Student: How does a small protein grip a surface that is neither greasy nor strongly charged? This face of the target, the Htaa protein from Saccharothrix (perhaps only one domain of it), is mostly strands lined with threonine and glutamine. It has a few arginines, a glutamate and some small oily spots. The binder is an 80-residue minibinder, and these are the starting sequences.
Target: MTVFSSTSAAPSAARLTAQPLAGHAGGDFRLSGEGYPAHGRVLFTFHGGQIGETTADAAGRFAGVPVRVPDSFGDSAPGTQFTIGATSGPIYAETTFVITR
Starting binder: SNSSDMLTLEDAKLVVRAMLNSVKDGLPKGEFDALKKEAKEFLDEAKNSKTPVTKTFDLGAKGKNHVPILSVKPGKEEES

The two are predicted to dock like this:
């Protein structure tokens, strides 16, 4: 009998914040986070597509990392929500971003 | 550069609407109505403020521990 232990990202203390929480395709915004592995590589996604990465500091945090809304979302209706994710190994957090134009 | 992290009032209205829609089906009606009132009061405050207005919205367990922090540019320009 084969037993698989799933270690996919558990709900964790990791937290992801986007500022601003809204913008347009091609627009810049910043990501901050905490609760990630110290010195860990953190991969950022917007609606599942990679938009950037950073390295968490010794405290497992990152602050004000610039990223950009992919241009492919330019036809989204104002008010449409998309998920931003930040993953480092088994650690995952997400937040919501609102397209405004 | 802190101003680039803030929403215009117009954008804040869109974010509030999206936030409310995201939890509408997951909150008891009384809790949803209270959140809606809280959000309206926040937008009114931001509209009439000469300084940035920031509020953290607690969406509870239904928000999956998502605690959006909205910072909105002053609705009324400060004189420089």
């Amino acid at each position: 009998m084969t037993v698989f232990s799933s270690t996919s990202a558990a709900p964790s203390a990791a937290r992801l914040t986007a500022q601003p929480l809204a913008g347009h395709a091609g627009g810049d915004f910043r990501l901050s986070g905490e609760g990630y592995p110290a010195h860990g590589r953190v991969l950022f996604t917007f609606h599942g597509g990679q938009i950037g990465e950073t390295t968490a500091d010794a405290a497992g945090r990152f602050a004000g990392v610039p990223v950009r809304v992919p241009d492919s979302f330019g036809d989204s209706a104002p008010g449409t929500q998309f998920t931003i994710g930040a993953t480092s190994g088994p650690i995952y957090a997400e937040t919501t971003f609102v397209i405004t134009r | 550069s802190n101003s680039s992290d803030m929403l215009t009032l117009e954008d804040a209205k869109l974010v509030v609407r999206a936030m409310l829609n995201s939890v509408k089906d997951g909150l008891p009606k009384g809790e949803f109505d209270a959140l809606k009132k809280e959000a309206k009061e926040f937008l009114d405050e931001a509209k009439n403020s000469k300084t940035p207005v920031t509020k953290t919205f607690d969406l509870g367990a239904k928000g999956k521990n998502h605690v959006p922090i909205l910072s909105v540019k002053p609705g009324k320009e400060e004189e420089s």

Tutor: Every structure and every outcome we discuss is computed; no assay stands behind any of it, and whether any design really binds is unknown. In the starting model, the binder's first loop, first helix and second strand face the target. Binder D5 pairs with the target's R30, L7 sits on P20 and A22, V15 meets V98, and H66 hydrogen-bonds to T95. The starting binder is our first incumbent.

Student: Weaker or stronger: the binder with L7N, E10Y and A18Y? L7, in the loop, rests on target P20 and A22. On helix 1, E10 has no lasting contact, while A18 packs on Q81 and V98 and its backbone hydrogen-bonds to Q81.

Tutor: Weaker, by prediction, so the incumbent stays. The model finds no reliable placement for this variant, so its new contacts can't be read. One possible reason is that polar N7 suits the oily P20 and A22 poorly, but the three mutations can't be separated.

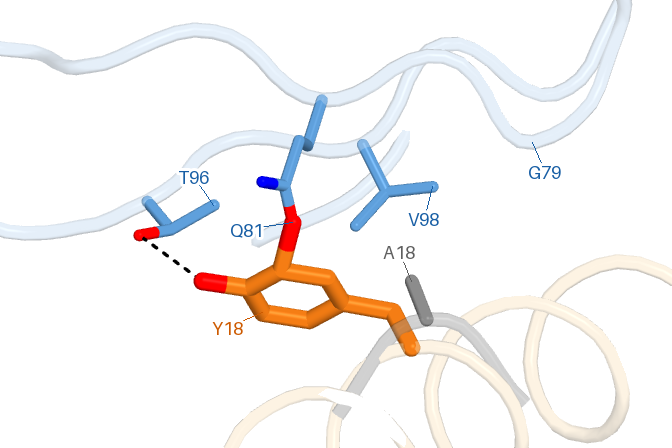
A18Y beside target residues G79, Q81, T96 and V98, with the old side chain gray, the new one orange and the target's residues blue. These views use one predicted model apiece and draw its polar contacts as dashes; some don't hold up in repeat predictions, and the text doesn't count them.

Student: I'm planning to introduce L7V alone, at that same loop position over P20 and A22. What happens to binding?

Tutor: Predicted binding increases, and L7V becomes part of the incumbent. V7 is still oily but shorter, and it only grazes P20 and A22. The looser contact doesn't explain the gain.

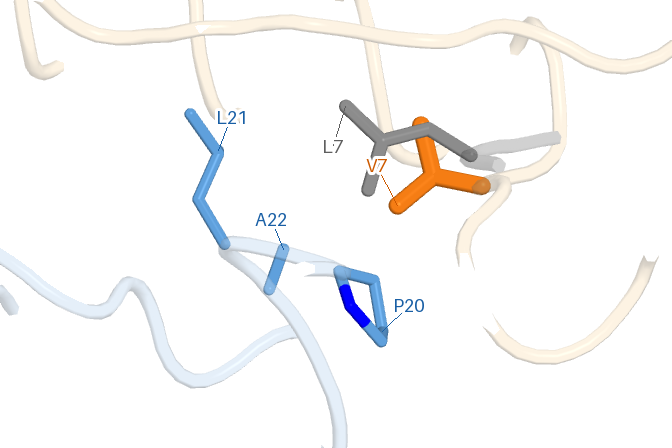
L7V near target residues P20, L21 and A22.

Student: Could you describe how the D11L, V15F variant fares against the incumbent? Both residues are on helix 1: D11 packs on target T100, and V15 on L21 and V98.

Tutor: It is predicted to fare far worse, and the incumbent stays. No dependable pose emerges, so we can't see where L11 and F15 would go. Perhaps F15 is too bulky for the space V15 fills, or L11 misses the polar partner D11 had; the pair leaves that open.

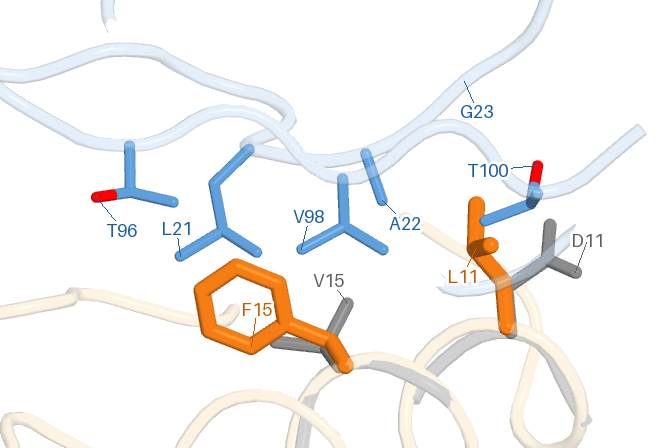
D11L and V15F, laid onto the earlier design's pose, near target residues L21, A22, G23, T96, V98 and T100.

Student: Weaker or stronger: the binder with I69L? I69, on strand 2, lightly touches target T17, Q19 and L21.

Tutor: Neither; the prediction is about level, and the incumbent keeps I69. L69 packs more firmly on T17 and Q19 but no longer reaches L21. The two side chains are equally oily and similar in size, which may be why little changes.

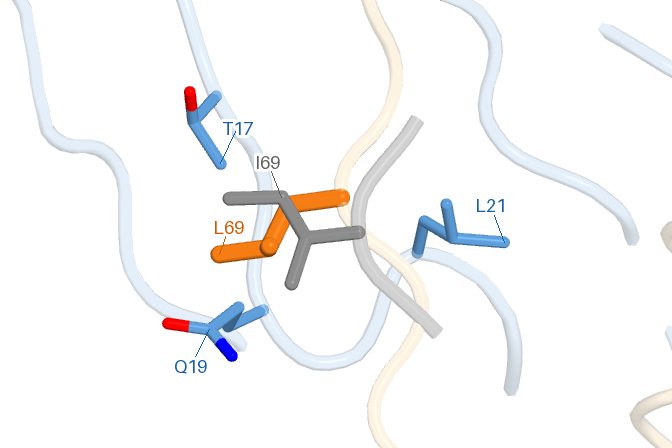
I69L near target residues T17, Q19 and L21.

Student: I'm planning to introduce N2D, near the start of the binder, where N2 brushes target R30. What happens to binding?

Tutor: It stays put, by prediction, and the mutation isn't carried forward. D2 makes no lasting contact, even though its negative charge could in principle attract R30. Opposite charges probably help only when they are held close together.

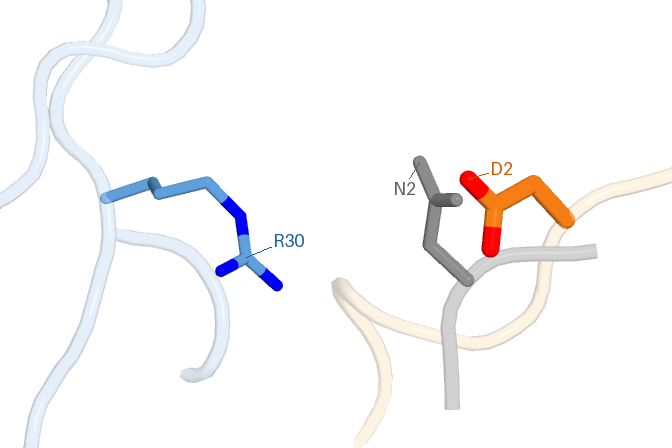
N2D near target residue R30.

Student: How does the H66M, V67T variant fare against the incumbent? Both are on strand 2. H66 lightly touches target E94, T95 and T96, and V67 has no steady contact.

Tutor: It is predicted to fare better, and both mutations join the incumbent. M66 packs on T95, and T67 brushes R15. A flexible, uncharged M66 may settle more easily against the threonine, though the two changes were never tested apart.

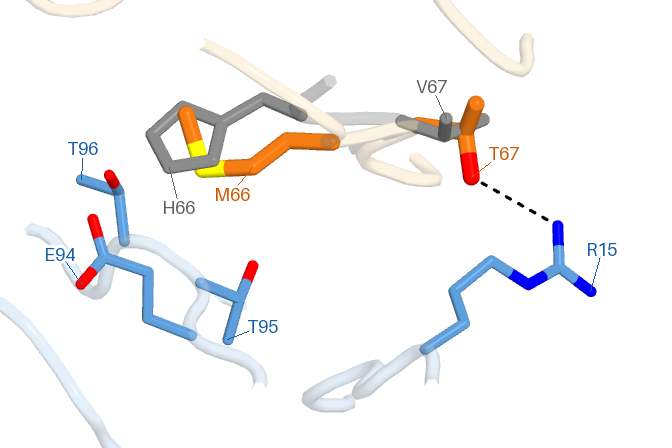
H66M and V67T near target residues R15, E94, T95 and T96.

Student: Weaker or stronger: the binder with S4I and M66Y? S4, in the first loop, grazes target P20, and M66 packs on T95.

Tutor: Much weaker, by prediction, so the incumbent is unchanged. The model can't settle on a pose, and no contacts can be trusted. Y66 is rigid and bulky where M66 could bend, which might matter, but S4I could equally be to blame.

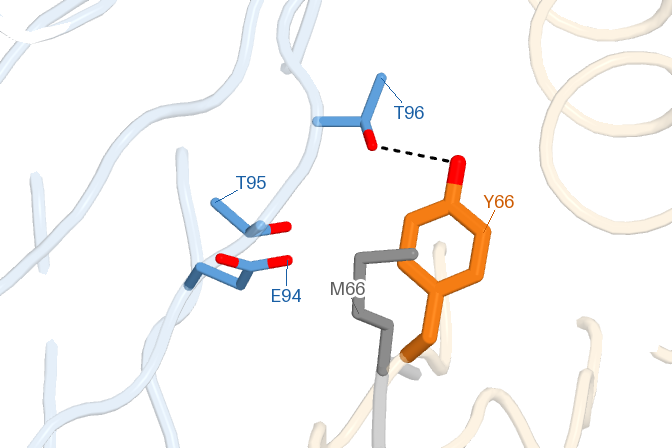
M66Y near target residues E94, T95 and T96.

Student: I'm planning to introduce D5P, D11E and L70M. D5, in the loop, has a salt bridge with target R30; D11 hydrogen-bonds to T100 and packs on it; L70, on strand 2, packs on L21. What happens to binding?

Tutor: Predicted binding falls sharply, and the incumbent stays. Again there is no trustworthy pose. P5 has no charge to offer R30, which is a plausible part of the loss, but three mutations came together.

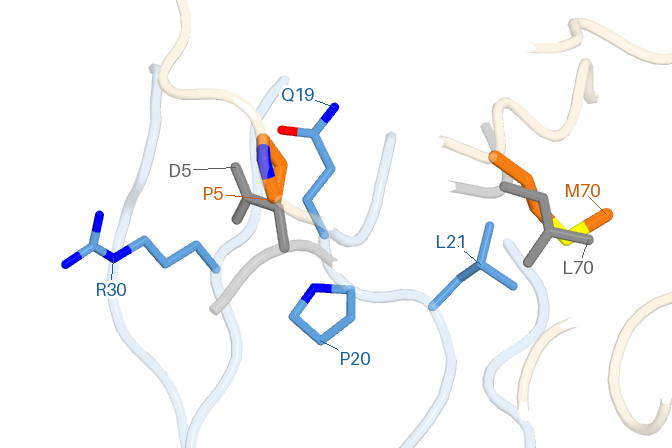
D5P and L70M near target residues Q19, P20, L21 and R30.

Student: How does the S4Y, D5Y, L70W variant fare against the incumbent? S4 grazes target P20, D5 holds R30 through its charge, and L70 packs on L21.

Tutor: Far worse, according to the prediction, and nothing is carried forward. The variant's position is too uncertain to read. Three large aromatic side chains may simply crowd the site, and Y5 also gives up the negative charge.

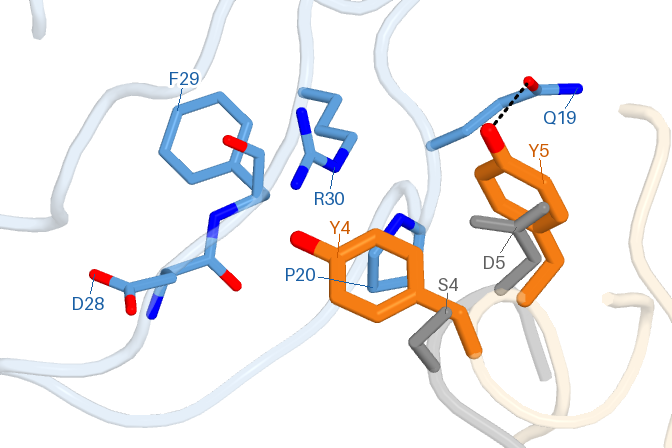
S4Y and D5Y near target residues Q19, P20, D28, F29 and R30.

Student: Weaker or stronger: the binder with D5N and M6L? D5 has its salt bridge with target R30, and its loop neighbour M6 lightly touches P20.

Tutor: Neither; the two are predicted to be about equal, and the incumbent stays. N5 loses the salt bridge and only skims P20, while L6 has no steady contact. Elsewhere, binder K64 gains a salt bridge with target E94, which may offset the loss.

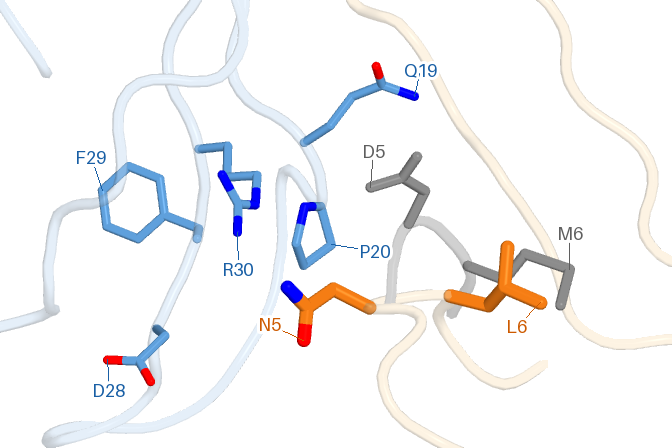
D5N and M6L near target residues Q19, P20, D28, F29 and R30.

Student: I'm planning to introduce I69L again, now that M66 and T67 are its neighbours. I69 currently packs on target T17. What happens to binding?

Tutor: This time predicted binding decreases, and I69 stays in the incumbent. L69 packs on Q19 instead of T17. Trading one contact for another may be a poor exchange here, and the same mutation was neutral before its neighbours changed.

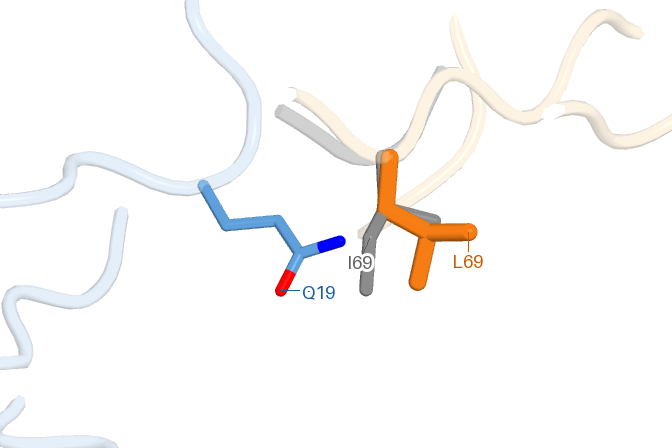
I69L near target residue Q19, with the old binder laid onto the new pose.

Student: How does the A18L, N65Q variant fare against the incumbent? A18, on helix 1, packs on target Q81. N65, on strand 2, lightly touches A14 and E94.

Tutor: It is predicted to fare worse, and the incumbent stays. L18 reaches G79, Q81 and V98, and Q65 brushes S12, A13, A14 and R15, yet binder L14 loses its packing on T100. The larger L18 may push the helix out of place, though N65Q could share the blame.

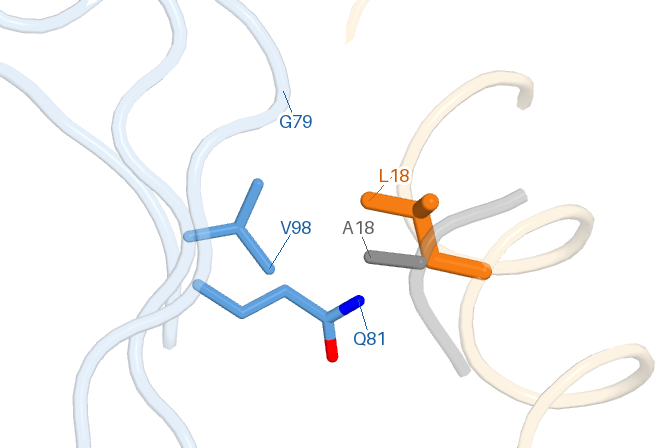
A18L near target residues G79, Q81 and V98.

Student: Weaker or stronger: the binder with D11Q alone? D11 hydrogen-bonds to target T100 and packs on it.

Tutor: Weaker, by prediction, so D11 stays. Q11 keeps both contacts with T100, and K64 even gains a salt bridge with E94. The contacts don't explain the loss.

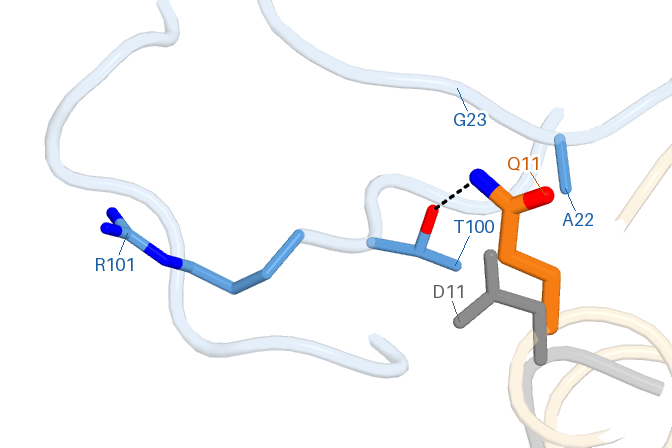
D11Q near target residues A22, G23, T100 and R101.

Student: I'm planning to introduce D11Q, P68F and I69L together. D11 touches target T100 as before, P68 on strand 2 brushes L21, and I69 packs on T17. What happens to binding?

Tutor: Predicted binding increases by a large margin, and all three mutations enter the incumbent. The binder shifts. F68 packs on L21 and T96, L69 on T17 and Q19, and Q11 on A22 while still hydrogen-bonding to T100. N21 and S22 gain hydrogen bonds to Q81, and S22 another to T96, while L14 leaves T100 and M66 leaves T95. D11Q and I69L each did worse alone against the previous incumbent, so the broad, oily F68 may be what makes the new pose work, but P68F was never tested by itself.

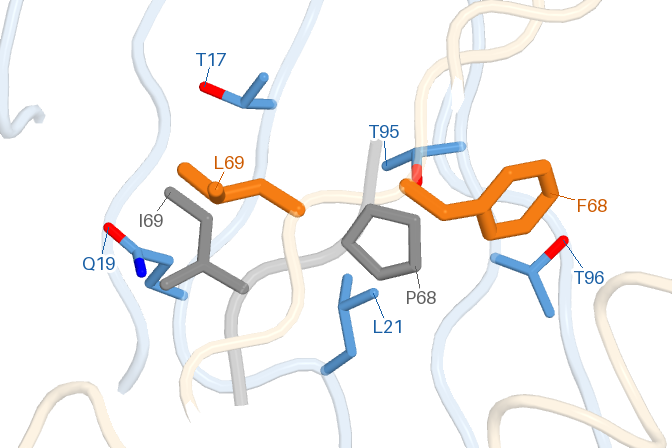
P68F and I69L near target residues T17, Q19, L21, T95 and T96.

Student: How does the F68Q, L69A variant fare against the incumbent? F68 packs on target L21 and T96, and L69 on T17 and Q19.

Tutor: Far worse, by prediction, and both residues stay as they were. No clear pose survives. The variant swaps two large oily side chains for a polar one and a tiny one, so lost oily surface is the likely reason, without telling us which matters more.

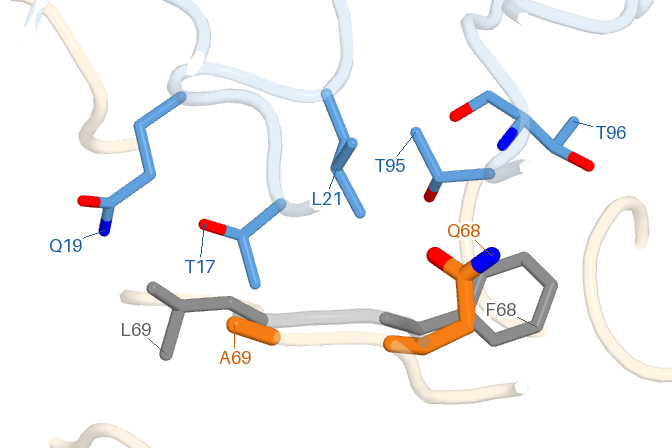
F68Q and L69A, laid onto the earlier design's pose, near target residues T17, Q19, L21, T95 and T96.

Student: Weaker or stronger: the binder with S4A and G60K? S4 grazes target P20 and R30, and G60, on strand 1, has no steady contact.

Tutor: Stronger, by prediction, and both mutations join the incumbent. A4 still brushes P20, and K60 has no steady contact either. The contacts don't account for the gain, and the pair isn't separated.

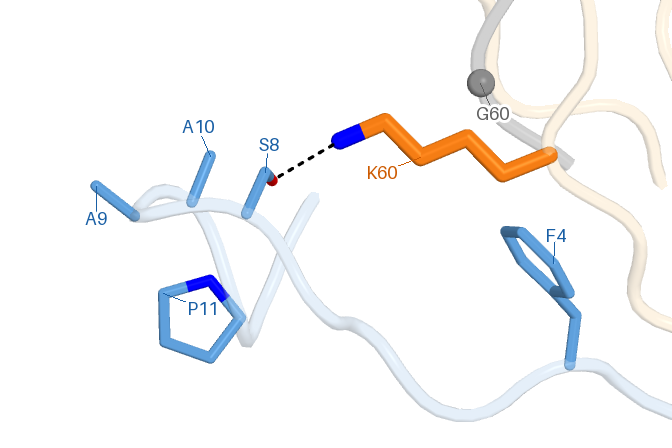
G60K near target residues F4, S8, A9, A10 and P11.

Student: So which design is the best overall?

Tutor: This last incumbent, which is predicted to be far better than the start.
Final binder: SNSADMVTLEQAKLVVRAMLNSVKDGLPKGEFDALKKEAKEFLDEAKNSKTPVTKTFDLKAKGKNMTFLLSVKPGKEEES

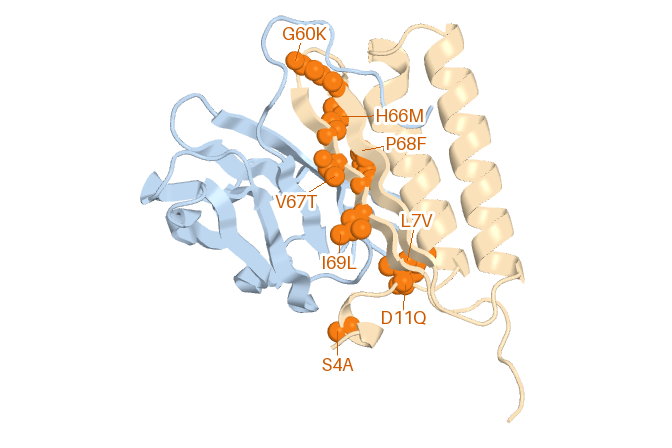
The whole final complex, with the target pale blue, the binder pale orange, and the side chains that differ from the start shown as orange spheres.

Student: What does this target want from a binder?

Tutor: The predictions favor a second strand that lies along the target's own strand. There, the backbones of N65 and T67 hydrogen-bond with E94, and N65's side chain reaches the backbone of A14. Positions 68 and 69 want sizeable oily side chains: F68 on L21 and T96, L69 on T17 and Q19. Leucine at 69 didn't help alone, so treat the two as a set. At 66, flexible methionine did well alongside T67, while tyrosine appeared only in a failing pair.

On helix 1, keep position 18 small, since both larger replacements lost, though never alone. V15 fits between L21 and V98, and phenylalanine there failed alongside D11L. Position 11 seems to want a polar residue near T100, but which one depends on the rest: glutamine lost alone and succeeded with F68 and L69.

In the first loop, a small oily V7 is favored over leucine. D5 offers R30 a matching charge; asparagine was tolerated alongside M6L, while proline and tyrosine appeared only in failing combinations. D58 near R15 and K64 near E94 also match charges, though neither position was varied.

Above all, avoid crowding the site with bulky aromatics or stripping the oily side chains from strand 2. More contacts alone are no guarantee, because A18L gained some and its variant still lost.